# Redesigning a minibinder for a Flavobacterium DUF3858 domain-containing protein

Target sequence: MLFFLNEKNPFKQEKREYPVDFGFPFAKRYAITITLPDNFEVENLPKSLGLIMEDNLGVFKFDVAVVDKKIQLSMIHQINEAIFPVDKYEMLKEYYKTMIAKQTEKIVLKRI

Starting binder: RRRDDEVKIEIELNLGGGFSAKVEFEYYSRDLEAIREVADEYRDMMKFLKSLLEDDEIDPSEIEEEIDETMEELVERMEEAFERRRRRR

Structure prediction before any mutation:
């Protein structure tokens, strides 16, 4: 599977001396339903994941399931503060690392 | 109370071979640069859907053209909508 969000972790620095500034809080929500023909089935799905930063600073939720020949995928990525102080950098870095790894996992189909 | 500006995109795609997809995307922010990034992410999502079909060796030619045309139109409409909301570019 091509990495459909194709996002790289922007927080590569081991240590940061300045706050991270997103400019504004933001939220992204995706809902995708893929309907399969009768001669295909899902062989493998990524596992669902929920990730919440402390103090409600951000939320990532990734849910995927198969119901009646439909793959239902939903994703939420929400950042609730515009500015993250330096002492929150490691938490933010780990949050992005985990989120991007999940987004690059594959859905595998097979022909019956 | 007014909260955030939001962008909503909903499309339905006939992918051929009995496959179809419904895509709903919502974005909430006043950051215009992030809105452009959202358009690029949406394009990448559509490429993933196309890749899924190609891996199964279903005849992809008509499906591929239909997907590419739809994706180009969607991206152009999103950029126009984002430009109008900016007002000062």
């Amino acid at each position: 599977m091509l990495f459909f969000l194709n996002e790289k972790n922007p927080f590569k620095q081991e240590k940061r001396e300045y706050p991270v500034d997103f400019g504004f809080p933001f939220a992204k929500r995706y809902a995708i339903t893929i309907t399969l023909p009768d001669n295909f089935e899902v062989e493998n799905l990524p596992k669902s994941l929920g990730l919440i930063m402390e103090d409600n600073l951000g939320v990532f939720k990734f849910d995927v399931a198969v119901v009646d020949k439909k793959i239902q995928l939903s994703m939420i990525h929400q950042i609730n503060e515009a500015i993250f102080p330096v002492d929150k950098y490691e938490m933010l870095k780990e949050y992005y690392k985990t989120m991007i790894a999940k987004q690059t996992e594959k859905i595998v189909l097979k022909r019956i | 109370r007014r909260r955030d500006d939001e962008v909503k995109i909903e499309i339905e795609l006939n992918l051929g071979g009995g496959f179809s997809a419904k895509v709903e995307f919502e974005y909430y922010s006043r950051d215009l640069e992030a809105i452009r990034e959202v358009a690029d992410e949406y394009r990448d999502m559509m490429k993933f859907l196309k890749s899924l079909l190609e891996d199964d060796e279903i005849d992809p030619s008509e499906i591929e053209e239909e997907i590419d045309e739809t994706m180009e139109e969607l991206v152009e409409r999103m950029e126009e909508a984002f430009e109008r909301r900016r007002r000062r570019r």

Every structure and outcome here comes from a computational prediction, and none has been measured in an experiment.

## S20Q+E26Q+S29F

Introducing S20Q+E26Q+S29F into the binder lowers its predicted affinity. Positions 20 and 26, on the binder's second strand, keep their backbone hydrogen bonds to target T35 and R29. However, neutral Q26 gives up the salt bridge to R29, and loop residue F29 loses the contact serine made with target F26. Either loss could matter, and the starting design remains the current lead.

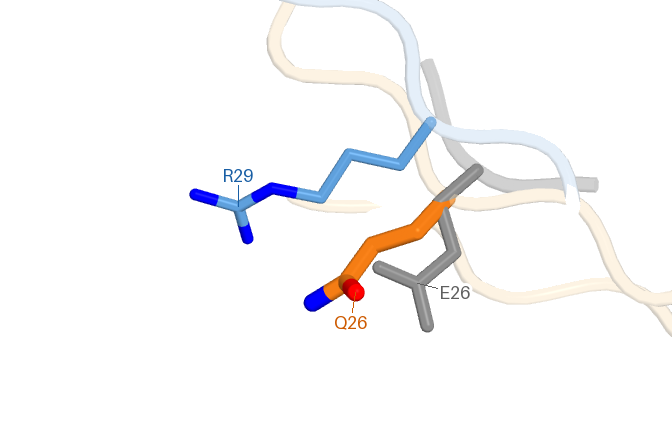
E26Q beside target R29, with the old side chain in gray, the new one in orange and target residues in blue. Throughout, dashed lines are the polar contacts of just the one model drawn; a bond that most other predictions lack is treated as absent in the text.

## F19V

Relative to the current lead, F19V is predicted to bind about the same. Binder F19, also on the second strand, nestles against target L36, P37, F40 and L109. Valine no longer reaches L109 but keeps the rest, suggesting that a smaller hydrophobic group is enough. The lead keeps F19.

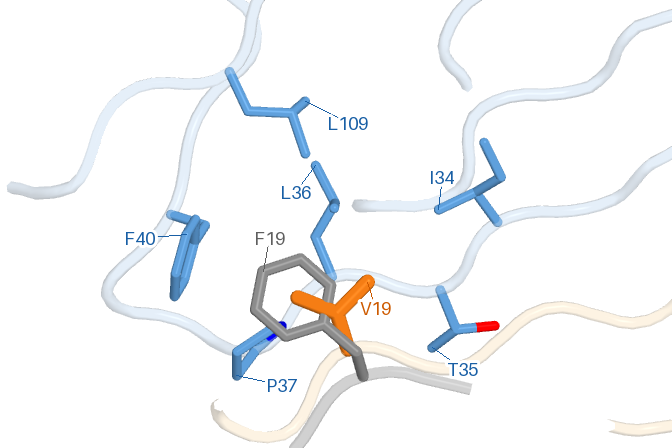
F19V near target L36, P37, F40 and L109.

## A21W+F25K

A21W+F25K is predicted to be far looser than the current lead and is discarded. On the second strand, binder A21 only grazed target T33 and I34, while F25 rested against Y30. The variant cannot be placed reliably on the target, so its contacts are unknown. Tryptophan may crowd a small space, or lysine may put charge where a hydrophobic group belongs.

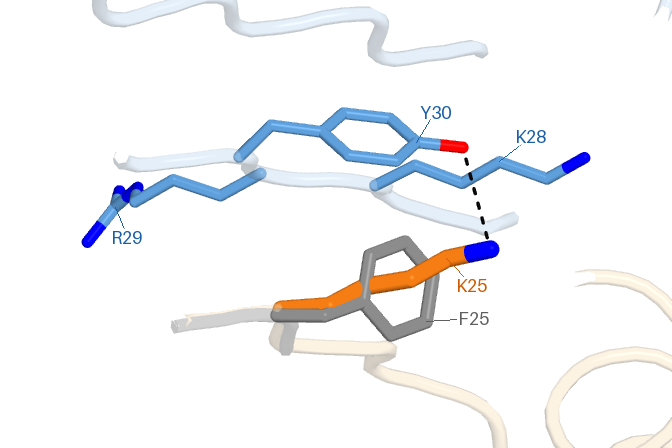
F25K near target K28, R29 and Y30.

## F19I

The binder bearing F19I is predicted to stick about as well as the current lead. Like valine, isoleucine holds target L36, P37 and F40 while letting go of L109. An aromatic ring seems optional here, though the swap brings no gain and F19 stays.

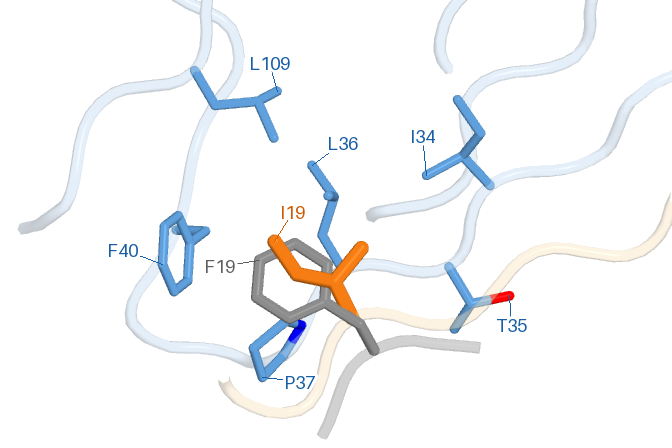
F19I near target L36, P37, F40 and L109.

## F25L+E26V+Y28N

Introducing F25L+E26V+Y28N leaves predicted affinity roughly unchanged, so the lead stands. Binder L25 takes over the contact with target Y30. V26 and N28 shed their side-chain contacts with target R29 and A27 but retain the backbone hydrogen bonds. The salt bridge at position 26 therefore looks dispensable, at least in this combination.

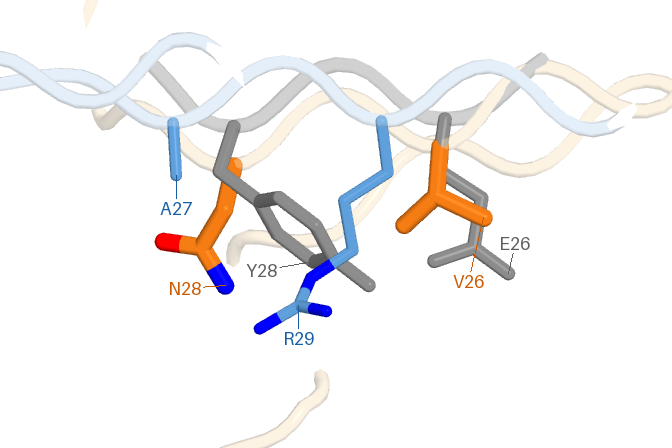
E26V and Y28N opposite target R29 and A27.

## V23N+Y27F+Y28V

Compared with the current lead, V23N+Y27F+Y28V is predicted to bind worse and is dropped. Binder N23 still meets target I32, F27 still meets F26 and K28, and V28 keeps only the backbone bond to A27. A polar amide against hydrophobic I32 is a plausible cost, but this variant cannot separate the replacements.

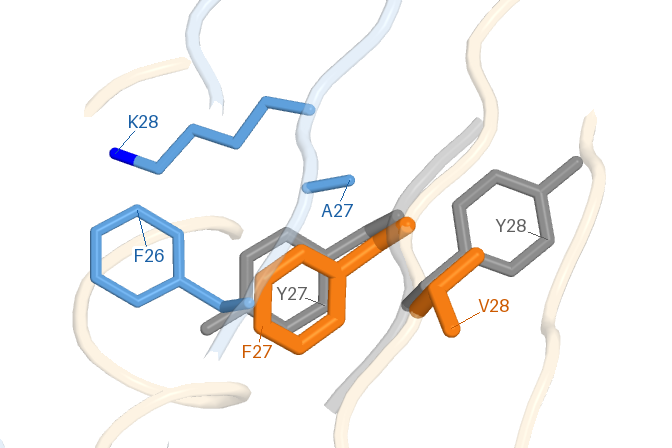
Y27F and Y28V beside target F26, A27 and K28.

## F48L

F48L is indistinguishable from the current lead in computed affinity. On the binder's first helix, phenylalanine lies against target M1, whereas leucine meets F4. Trading one hydrophobic contact for another appears to be an even exchange, and F48 remains.

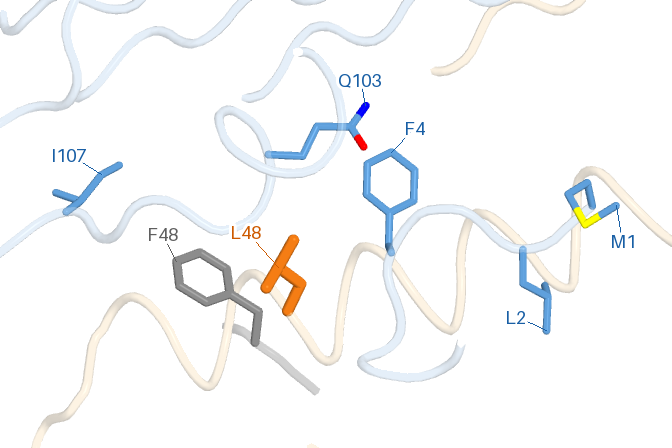
F48L near target M1, L2, F4 and I107.

## D56V

The binder bearing D56V is predicted to stick better and becomes the current lead. Aspartate at this first-helix position had no lasting partner on the target, while valine settles against F40 and L109. Binder F48 also gains target I32 and I34, and L52 gains I34, although M45 loses F4. Replacing a charge with a compact hydrophobic group likely lets the helix sit more snugly.

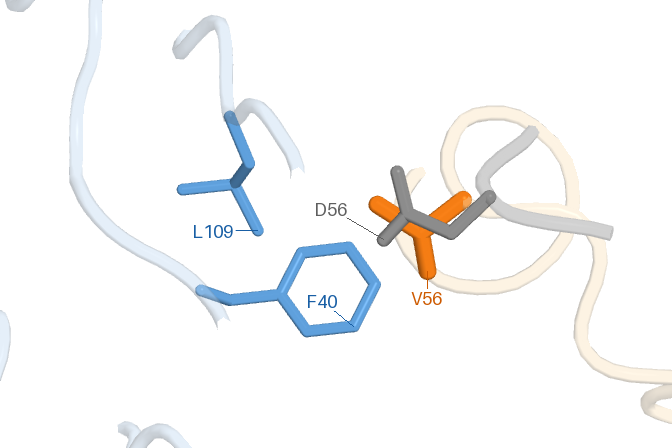
D56V beside target F40 and L109.

## D44W

Introducing D44W keeps predicted affinity about level. Position 44, on the first helix, switches from target L5 to F4, and binder M45 picks up target I32. The large ring finds a hydrophobic neighbor without any evident benefit, so it is not kept.

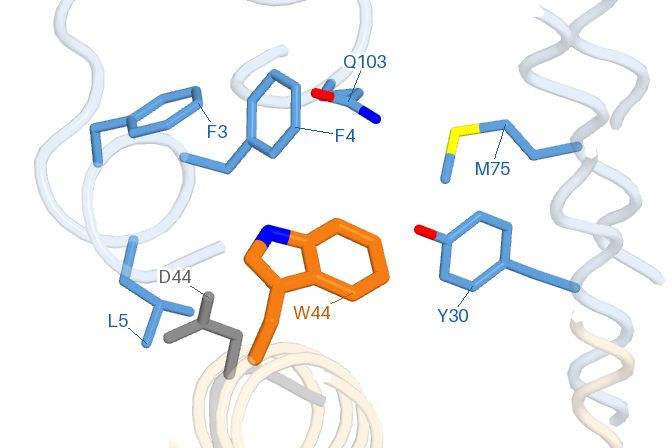
D44W near target F3, F4, L5 and Y30.

## D31L+E41W+V56F

Relative to the current lead, D31L+E41W+V56F is expected to bind much worse and is set aside. Binder loop position 31 loses target F24. On the first helix, W41 trades a salt bridge with target K28 for contact with F4 and Y30. F56 keeps target F40 and L109, adding K110 and a backbone hydrogen bond to R111.

Meanwhile, binder F48 loses target I32 and L52 loses I34. The bulky rings may prop the helix away, or the lost salt bridge may be costly.

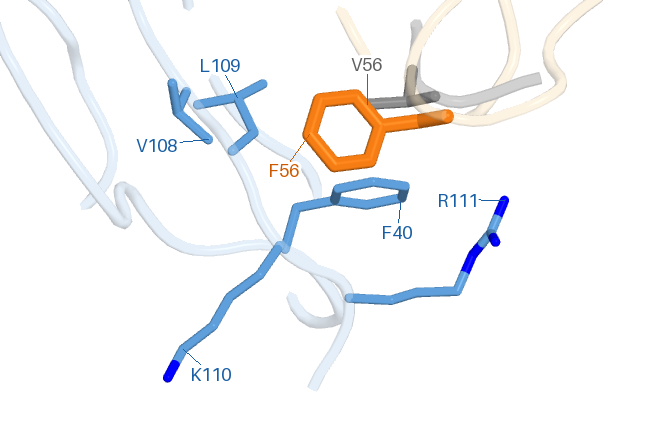
V56F near target F40, L109, K110 and R111.

## F19Q

F19Q is modelled as far looser than the current lead, which keeps its phenylalanine. No dependable bound arrangement emerges. Since valine and isoleucine were tolerated, the likely problem is polarity: the patch formed by target L36, P37, F40 and L109 offers an amide little to bond with.

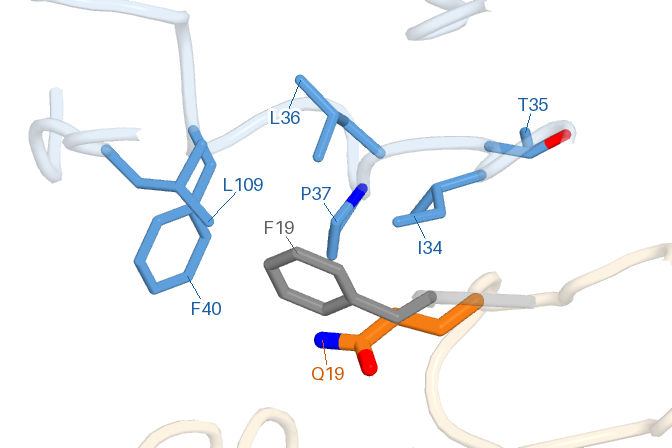
F19Q near target L36, P37, F40 and L109.

## Y28T+D31G

The binder bearing Y28T+D31G is expected to stick better and takes over as the current lead. T28 preserves the backbone pairing with target A27 and replaces tyrosine's packing with a further hydrogen bond to that residue's backbone. G31 gives up target F24, while binder D44, M45 and L52 gain target K8, I32 and I107, respectively. Threonine suits strands and glycine may ease the loop, but neither is tested alone.

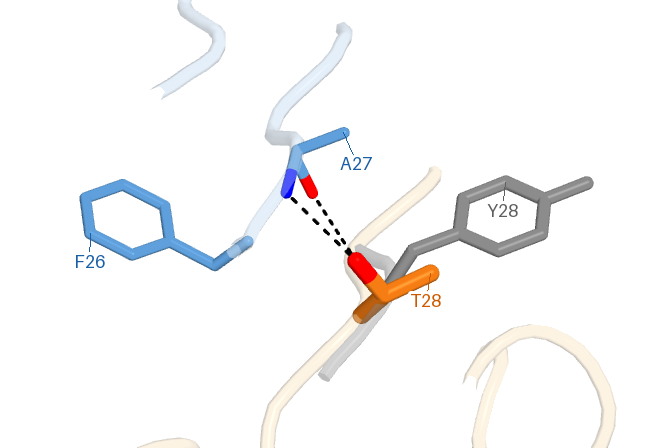
Y28T beside target F26 and A27.

## Y27F

Introducing Y27F has little effect on predicted affinity. Binder Y27 leaned on target K28, whereas phenylalanine merely brushes A27, and binder E26 loses its salt bridge to target R29. The hydroxyl seems to contribute little overall, and the lead retains Y27.

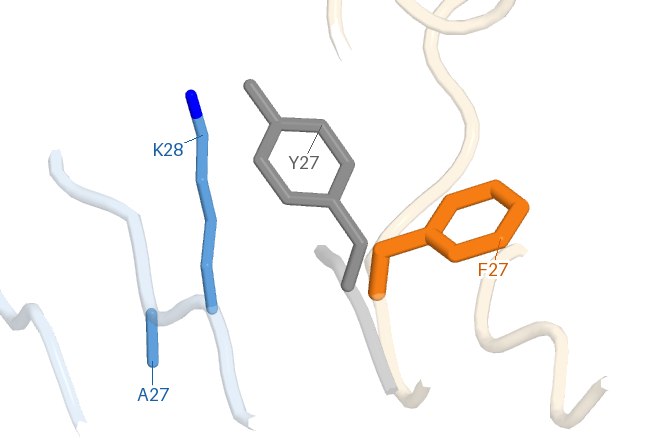
Y27F beside target A27 and K28.

## F25L+E26V+E33P

Against the current lead, F25L+E26V+E33P is predicted to bind better, and all three replacements carry forward. Binder L25 maintains contact with target Y30. V26 keeps its backbone bond and packing with target R29, whose salt bridge passes to binder E6.

Loop position 33 has no persistent target contact before or after, though proline could stiffen the approach to the helix. F25L+E26V appeared earlier in a neutral variant, but the other changes differ, so proline cannot take sole credit.

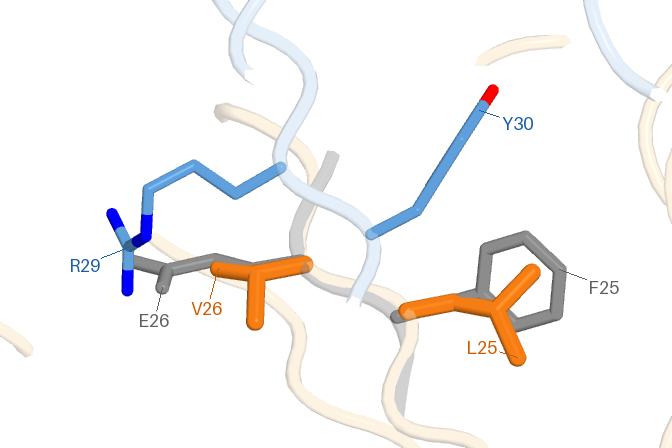
F25L and E26V beside target Y30 and R29.

## G17L+L32E+D44N

G17L+L32E+D44N is predicted to be tighter than the current lead and replaces it. On the first helix, N44 moves from target F4 to F3 and hydrogen-bonds to the L5 backbone, a job that suits an amide. In the loops, position 17 still only skims target P37, and position 32 remains unengaged.

Binder Y27 and S29 gain target F26, and S29 bonds to the P25 backbone, while T28 loses its side-chain contacts with A27. N44 offers the most direct explanation, though it is not isolated.

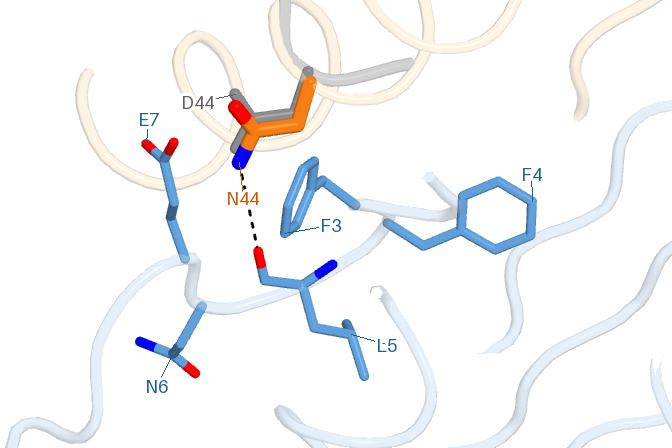
D44N near target F3, F4 and L5.

## L13V+E66N+V75I

The binder bearing L13V+E66N+V75I is predicted to stick far worse than the current lead and is not kept. Position 13 lies on the first strand, and 66 and 75 on the second helix. None has a sustained target contact before or after, yet binder F48 and L52 both lose target I34. An indirect shift in the binder's fold is possible, but the contacts do not establish a cause.

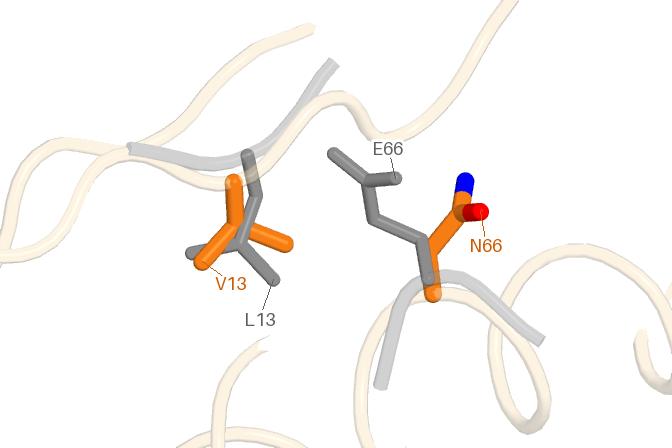
L13V and E66N, with no target residue near enough to show.

## The final design

The best design carries G17L+F25L+E26V+Y28T+D31G+L32E+E33P+D44N+D56V. It has a confidently modelled interface and is predicted to bind far better than the starting binder.

Final sequence: RRRDDEVKIEIELNLGLGFSAKVELVYTSRGEPAIREVADEYRNMMKFLKSLLEDVEIDPSEIEEEIDETMEELVERMEEAFERRRRRR

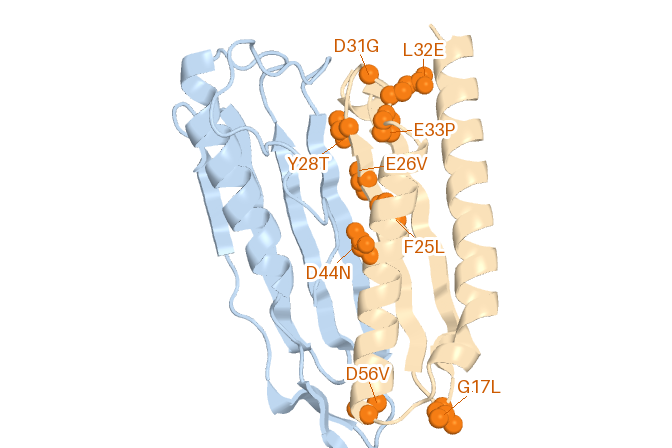
The final complex, with the target pale blue, the binder pale orange and side chains changed from the start shown as orange spheres.

## What this target wants

The predictions favor a binder strand that pairs, through the backbones of positions 20, 22, 24, 26 and 28, with target T35, T33, A31, R29 and A27. Along it, binder position 19 needs a hydrophobic side chain, with phenylalanine, valine and isoleucine all serving. Hydrophobic residues also suit binder positions 23 and 25, facing target I32 and Y30, while position 26 can do without its charge.

On the first helix, they favor hydrophobic residues at binder positions 45, 48, 49 and 52, covering target I32, I34 and their neighbors. Valine at 56, against target F40 and L109, is the only gain traced to a single replacement. The favored polar contacts include binder E41 with target K28, and binder N44 with the target L5 backbone.

The predictions argue against a polar residue at binder position 19. More tentatively, since these changes came in groups, they suggest avoiding polar or charged residues at 23 and 25, large rings at 21, 41 and 56, and changes away from the interface that might unseat the helix.